Our target is subunit IIA of a PTS sugar transporter from Ensifer, or possibly one domain of it. The site is a patch where helices, strands and loops meet, with hydrophobic side chains bordered by polar and charged ones.

Here is the target sequence: MKHLANLDDSNCKEVDMLESPFFSPEEIITGLLATDVDRVLKAGSLVLAKAAGLPSEEILKAVRESEKLGSTANSAGVAIPHAFLRKLPEPLKLLILLRDPVIFNHDINVPVDVVIMLIWPTSRQNGFLPALARHSRIFRDPELLARLRAARDVTDVIVALGDHSRGTPTVRSGQGLSLR

We start from this helical minibinder of 71 residues: MRRKRRDKRDLEQRLLDLADALVKLGDEDAEEIKFIAKIAFNKSKKLDDEDAIEILRMAIEFFERFMRRRR

Here is the predicted structure of the unmutated complex.
């Protein structure tokens, strides 16, 4: 497993376990019922809009256009819809676990039930690609995905993410490391 | 501005060359490299030239760190 952006600058990158993607309870939706991609993105945009102080339609439009350029859905059932927004002051993220899978990419016709939405300020692009790479890598882990799919509530999700970052069972994870 | 557009095209080519070189190293990171390169390239097509240059530079720096580790 490689830790691209951090390995050359400090030796902490060899201990990637210290840099896990932490989601707070406000950044997690479990059991979302939606029948298509647009409804997933609309639901996520409403949540992100409150945190961003921006209209949800502005977020939805940007993420919809970005997904149209090339879907981020993969064969593991994960998608990372994302967008740059000029008025966004800080990056925001949201983990969405769908109750029923939704087809995100017609070309590969793969059902998706794990969605990570990332929105990023256009004026501060630093860190975007490392964050995208890190989330893609972590959410490729089949053991993590299995635990997320079995999660009954937000607490189960937080525990699963914490265990993944430390490789130990059922210990509370408090690490909300920034990518830069 | 015609200078920014030339700079953007130069960075696009350098990004593609770096990504190709890293993929040829043939390890587990190839899919991640392709994914990141695709995202950076797609974003650069939709951003103003100044913003596109910034994201291309970021991607190139990202991949150059990979290359240093592989040498």
């Amino acid at each position: 497993m490689k830790h691209l952006a951090n390995l050359d600058d400090s030796n902490c990158k060899e201990v990637d376990m210290l840099e896990s993607p932490f989601f707070s309870p406000e950044e997690i939706i479990t059991g979302l019922l939606a029948t298509d991609v647009d409804r997933v993105l609309k639901a996520g945009s409403l949540v992100l809009a409150k945190a961003a102080g921006l209209p949800s339609e502005e977020i939805l439009k940007a993420v919809r256009e970005s997904e149209k350029l090339g879907s981020t859905a993969n064969s593991a059932g994960v998608a990372i819809p994302h967008a740059f927004l000029r008025k966004l002051p800080e990056p925001l993220k949201l983990l969405i676990l769908l109750r029923d899978p939704v087809i995100f990419n017609h070309d590969i016709n793969v059902p998706v039930d794990v969605v990570i939405m990332l929105i990023w300020p256009t004026s501060r692009q630093n860190g975007f690609l490392p964050a995208l790479a890190r989330h893609s890598r972590i959410f490729r882990d089949p053991e993590l995905l299995a635990r997320l799919r079995a999660a009954r509530d937000v607490t189960d999700v937080i525990v699963a993410l914490g265990d993944h970052s430390r490789g130990t069972p059922t210990v509370r994870s408090g690490q909300g490391l920034s990518l830069r | 501005m015609r200078r920014k557009r030339r700079d953007k095209r130069d960075l696009e080519q350098r990004l593609l060359d770096l990504a190709d070189a890293l993929v040829k190293l043939g390890d587990e990171d190839a899919e991640e490299i392709k994914f990141i390169a695709k995202i950076a390239f797609n974003k650069s097509k939709k951003l103003d030239d100044e913003d596109a240059i910034e994201i291309l530079r970021m991607a190139i720096e990202f991949f150059e760190r990979f290359m240093r580790r592989r040498r």

Its second and third helices face the target. The structures and effects on binding that follow come from a prediction model, so take them as presumably sensible guesses that nobody has measured. Each variant is compared with the parent sequence, meaning the best design so far.

We begin with D48Q and A59E. Binder Asp48, in a loop, forms a salt bridge with target Arg86, while Ala59, on the third helix, grazes target Leu129. The predicted effect is negative, and the variant has no reliable pose. Placing a charge beside a leucine could be costly, though we cannot separate that from the change at position 48.

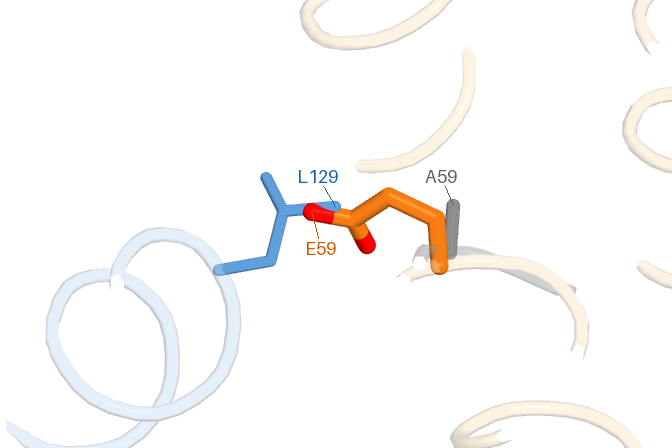
A59E beside target Leu129, with the old side chain in gray, the new one in orange and target residues in blue. Throughout, dashed lines are the polar contacts of just the one model drawn; the description keeps to bonds found in a majority of the models.

Next come E28Y and F62M. Binder Glu28 has no lasting contact with the target, and Phe62, on the third helix, rests against target Pro130 and Ala133. The predicted effect is neutral. Tyr28 also finds no partner, while Met62 lies against Leu129 and Pro130 in a shifted pose. Methionine is flexible and hydrophobic, so it can plausibly stand in for the ring. We keep the parent sequence.

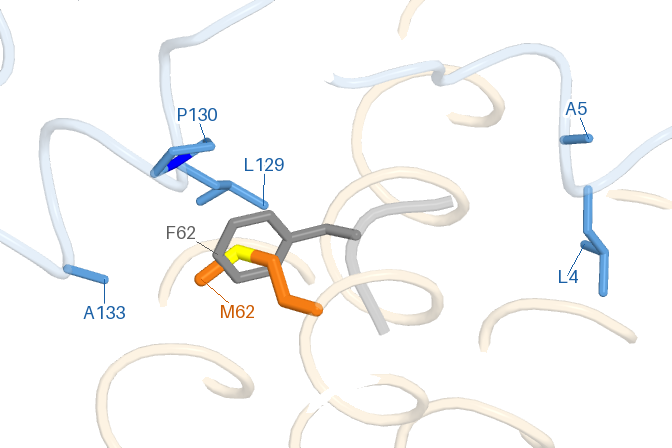
F62M with target Leu129, Pro130 and Ala133.

Now take D48Y alone, replacing the loop aspartate that pairs with target Arg86. The prediction is essentially unchanged. Tyr48 only brushes the arginine, and binder Ile55 picks up target Leu129. So this salt bridge appears dispensable, which shifts suspicion for the earlier loss toward A59E, although glutamine at 48 remains untested alone.

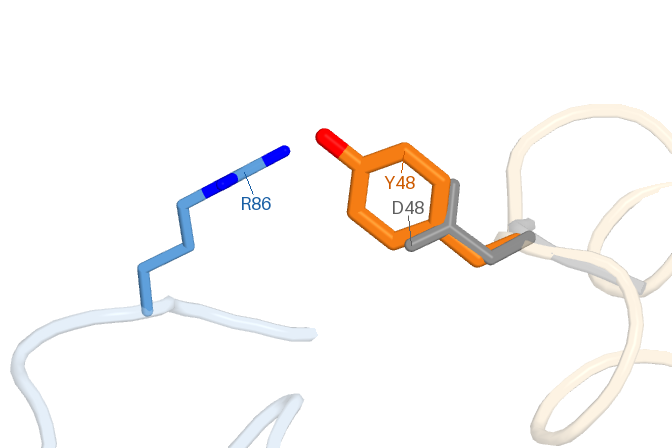
D48Y beside target Arg86.

I36A shortens a side chain on the second helix that sits against target Leu129, Leu132 and Ala133. Here the predicted effect is negative, with no dependable placement of the binder. Alanine is probably too small to cover this hydrophobic stretch of target helix.

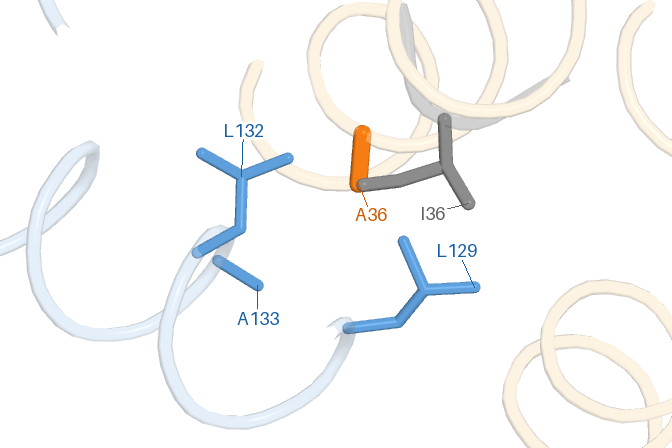
I36A with target Leu129, Leu132 and Ala133.

With R70L we move to the end of the binder's third helix, where Arg70 holds no steady contact. This comes out neutral in the prediction. Leu70 makes no steady contact either, though the pose shifts and binder Glu54 leaves target Gln125. A hydrophobic side chain presumably offers little without a surface to meet.

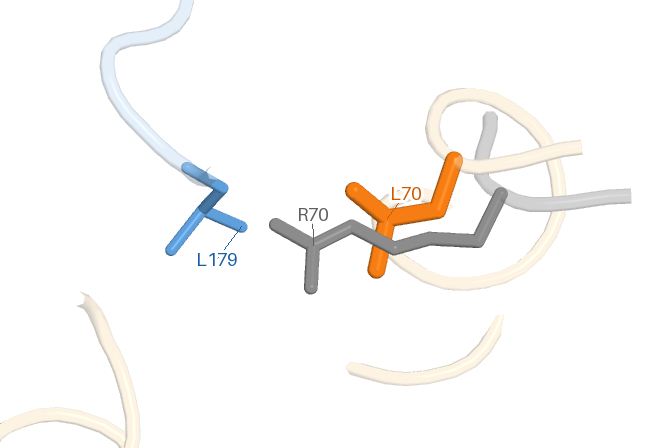
R70L with target Leu179.

L47I swaps one isomer for another in the binder's loop, where Leu47 lightly touches target Gln125. The effect is predicted to be negative, and the model cannot settle on a pose. That faint contact does not explain the result; perhaps branching next to the backbone disturbs the loop.

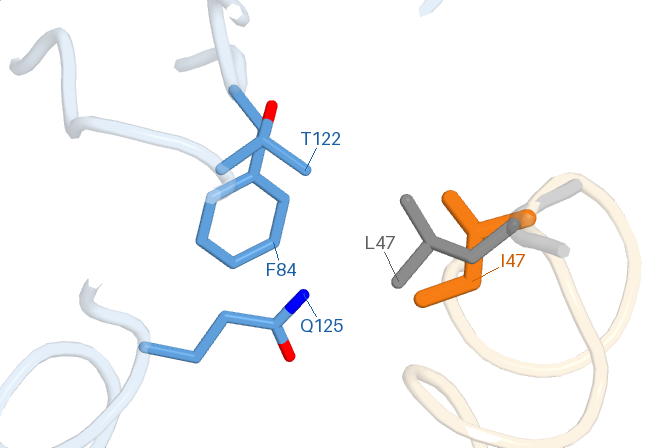
L47I with target Phe84, Thr122 and Gln125.

A59L and F66W both enlarge residues on the third helix. Binder Ala59 just reaches target Leu129, and Phe66 has no regular partner on the target. Together they have a negative predicted effect and leave the binder's position uncertain. Both replacements of Ala59 are larger and both appear in unfavorable variants, so space may be tight there, but each comes with a second mutation.

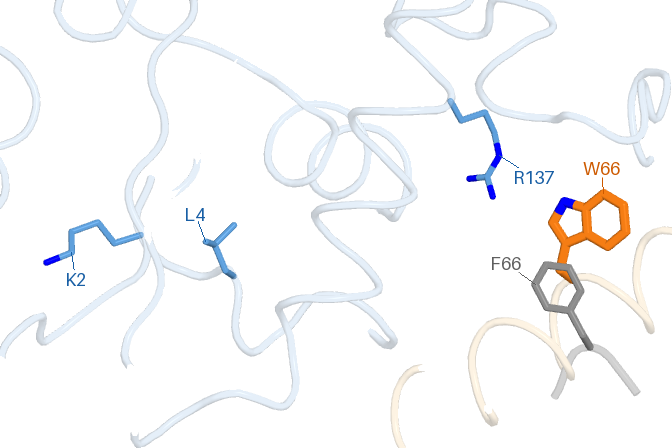
F66W with target Lys2, Leu4 and Arg137.

On the second helix, we now try F35L and I39L. Binder Phe35 lies against target Thr72, Leu132 and Ser136, and Ile39 against His82, Phe128 and Leu132. We get a negative predicted effect, without a trustworthy pose. Both positions stay hydrophobic, which suggests that shape matters, whether through the lost ring, the altered branching or both.

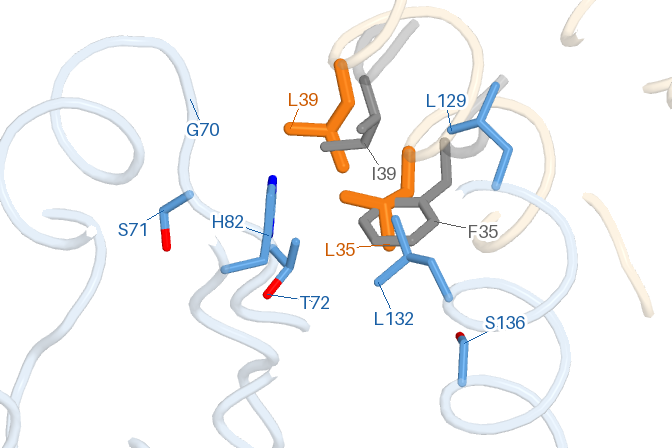
F35L and I39L with target Thr72, His82, Leu132 and Ser136.

Then we have F62Q with R65H. Binder Phe62 covers target Pro130 and Ala133, while Arg65 has no persistent contact. For this pair the predicted effect is negative, and no convincing pose emerges. Since methionine is tolerated at 62, the polar end of glutamine may be a poor match for this nonpolar spot, though His65 could contribute.

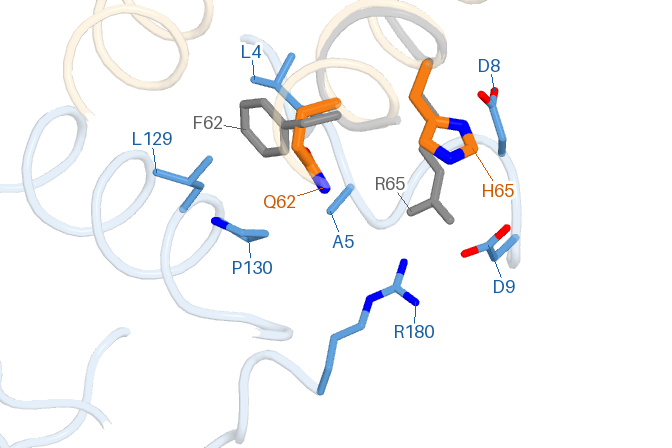
F62Q and R65H with nearby target residues, including Leu129 and Pro130.

I39V and K43Q lie a turn apart on the second helix. Binder Ile39 meets target His82, Phe128 and Leu132, and Lys43 hydrogen bonds to Ser66 while lying against His82 and Phe84. The predicted effect is strongly positive, and this variant becomes the parent sequence.

Val39 and Gln43 keep those same partners, but the pose shifts. Binder Lys38 now reaches target Gly70, Asn42 meets Leu69, and Lys46 hydrogen bonds to the backbone of Ala62, while Met58 leaves Leu129. Smaller side chains may let the helix seat better, and glutamine keeps the hydrogen bond without holding a charge against the aromatic rings. We cannot say which mutation does more.

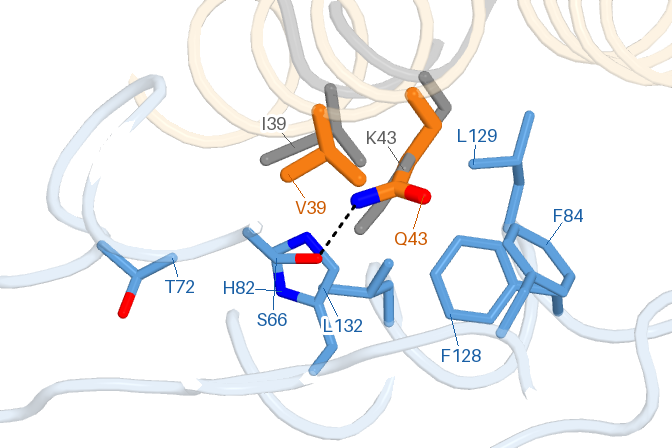
I39V and K43Q with target Ser66, His82, Phe84, Phe128 and Leu132.

E32I changes a residue near the start of the second helix. In the new parent sequence, Glu32 touches target Ala133 and forms a salt bridge with Arg137. The mutation has a large positive predicted effect, and we carry it forward. Ile32 nestles against Ala133, Ser136, Arg137 and Arg140, and binder Asp29 takes over the salt bridge to Arg137. Remember that arginine has a hydrocarbon stem as well as a charged tip. The likely gain is that isoleucine covers the stems while a neighbor still pairs with the charge.

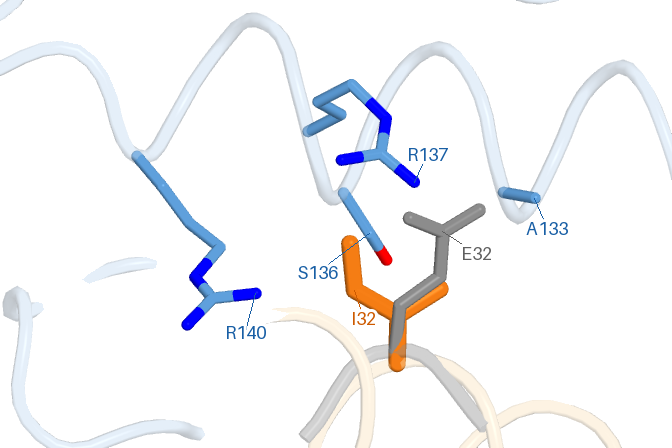
E32I with target Ala133, Ser136, Arg137 and Arg140.

On this background we combine I36A with N42R. Binder Ile36 still sits against target Leu129, Leu132 and Ala133, and Asn42 against Leu69. The predicted effect is strongly negative. Ala36 scarcely reaches the leucines, Arg42 touches Leu69 and Gly70, and binder Lys38 loses a hydrogen bond to the backbone of target Ser71. Given the earlier result for I36A alone, lost hydrophobic packing is a likely cause, though Arg42 may add to it.

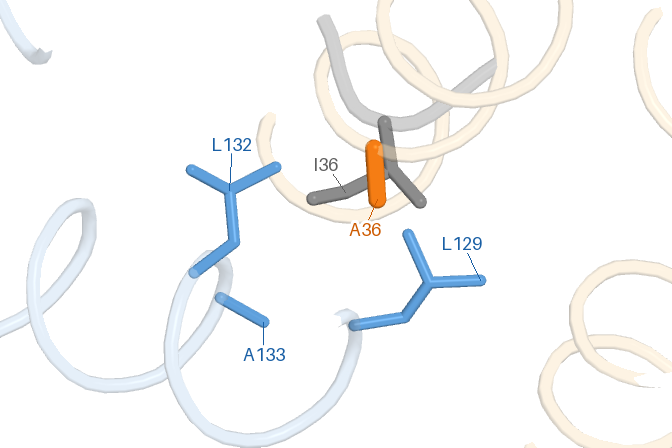
I36A with target Leu129, Leu132 and Ala133.

D29W puts a tryptophan in place of the binder aspartate that now pairs with target Arg137. The predicted effect is large and negative, and the model no longer places the binder with confidence. With position 32 hydrophobic, Asp29 is probably needed as the arginine's charged partner, although the bulk of tryptophan could also interfere.

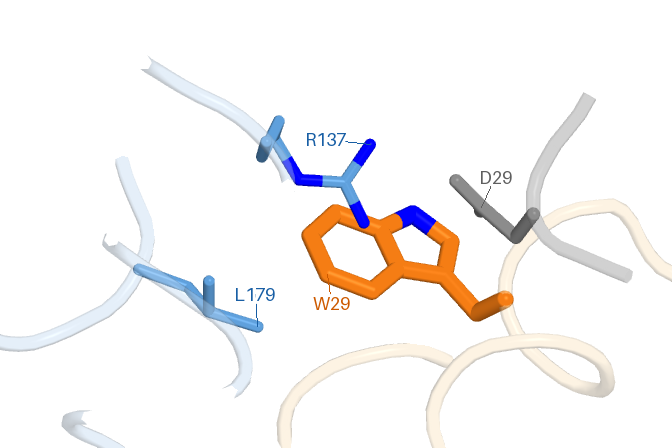
D29W with target Arg137 and Leu179.

Back on the third helix, consider I55L with M58Y. Binder Ile55 contacts target Phe84, Gln125 and Leu129, with a backbone hydrogen bond to Gln125, and Met58 touches Asn126. The net predicted effect is neutral, so the parent sequence stays. Leu55 keeps the hydrogen bond and its hydrophobic partners but stops packing against Gln125, which Tyr58 now touches along with Asn126. This polar edge seems to have room for a ring.

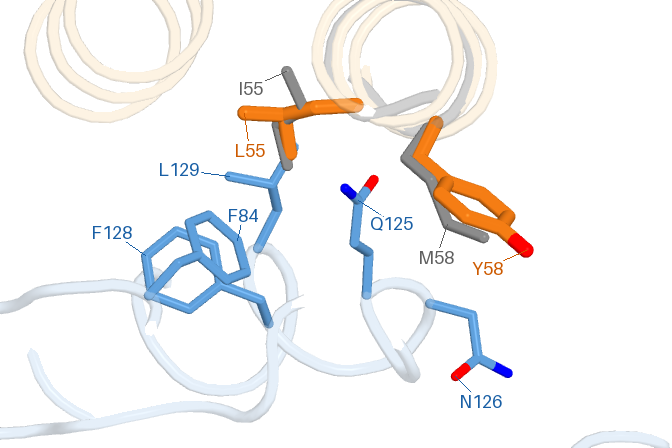
I55L and M58Y with target Phe84, Gln125, Asn126 and Leu129.

What about I55L by itself, replacing that same isoleucine against target Phe84, Gln125 and Leu129? Again the prediction hardly moves. Leu55 retains Phe84, Leu129 and the backbone hydrogen bond, so either isomer appears to serve. It also suggests that M58Y neither adds nor costs much.

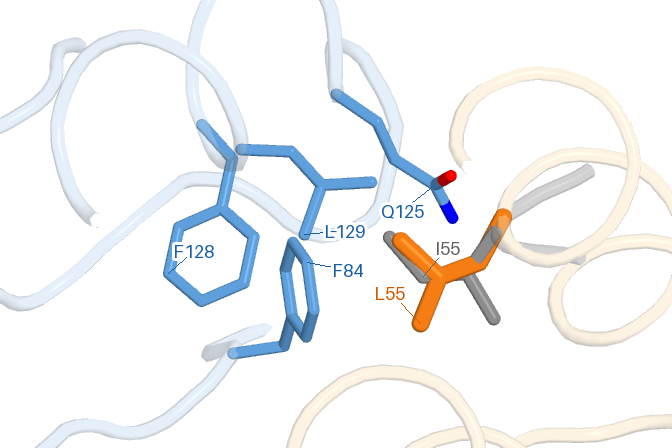
I55L with target Phe84, Gln125 and Leu129.

F35V and D51S shorten a side chain on each contacting helix. Binder Phe35 now lies against target Thr72, Ile80 and Leu132. Asp51 forms a salt bridge with Arg86, touches Thr122 and makes a backbone hydrogen bond with Gln125. The predicted effect is negative. Val35 reaches only Leu132, and Ser51 keeps only the hydrogen bond. Smaller rearrangements elsewhere, including a new hydrogen bond from binder Asn42 to the backbone of target Leu69, apparently do not compensate. The missing ring, the missing charge or both could be responsible.

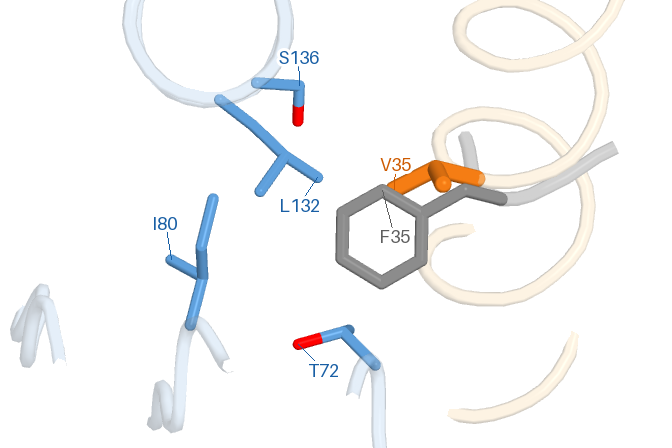
F35V with target Thr72, Ile80, Leu132 and Ser136.

The best design therefore carries E32I, I39V and K43Q. It is predicted to bind far better than the starting design, with a confidently modelled interface.

Here is its sequence: MRRKRRDKRDLEQRLLDLADALVKLGDEDAEIIKFIAKVAFNQSKKLDDEDAIEILRMAIEFFERFMRRRR

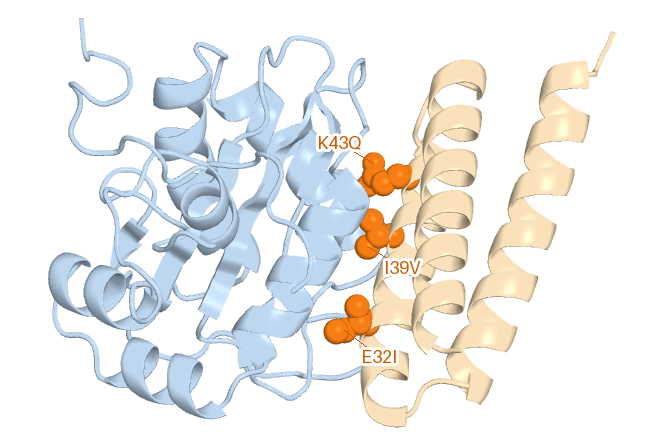
The final complex, with the target in pale blue, the binder in pale orange and side chains that differ from the start as orange spheres.

So what does this target want? The predictions favor a hydrophobic stripe along the binder's second helix: isoleucine at 32 against the stems of target Arg137 and Arg140, a full-sized isoleucine at 36 on Leu129 and Leu132, and probably a ring at 35. They favor compact Val39 and neutral Gln43, as a pair, over target His82 and Phe84. At the rim, they favor an acid at 29 for target Arg137. Binder Asp51 may be useful against Arg86, while the acid at 48 looks replaceable.

On the third helix, isoleucine or leucine suits position 55, methionine or tyrosine suits 58, and 62 seems to prefer a hydrophobic side chain. The predictions argue against alanine at 36, tryptophan at 29 and isoleucine at 47. Less certainly, because those mutations come in pairs, they also discourage shrinking Phe35, enlarging Ala59 or making position 62 polar.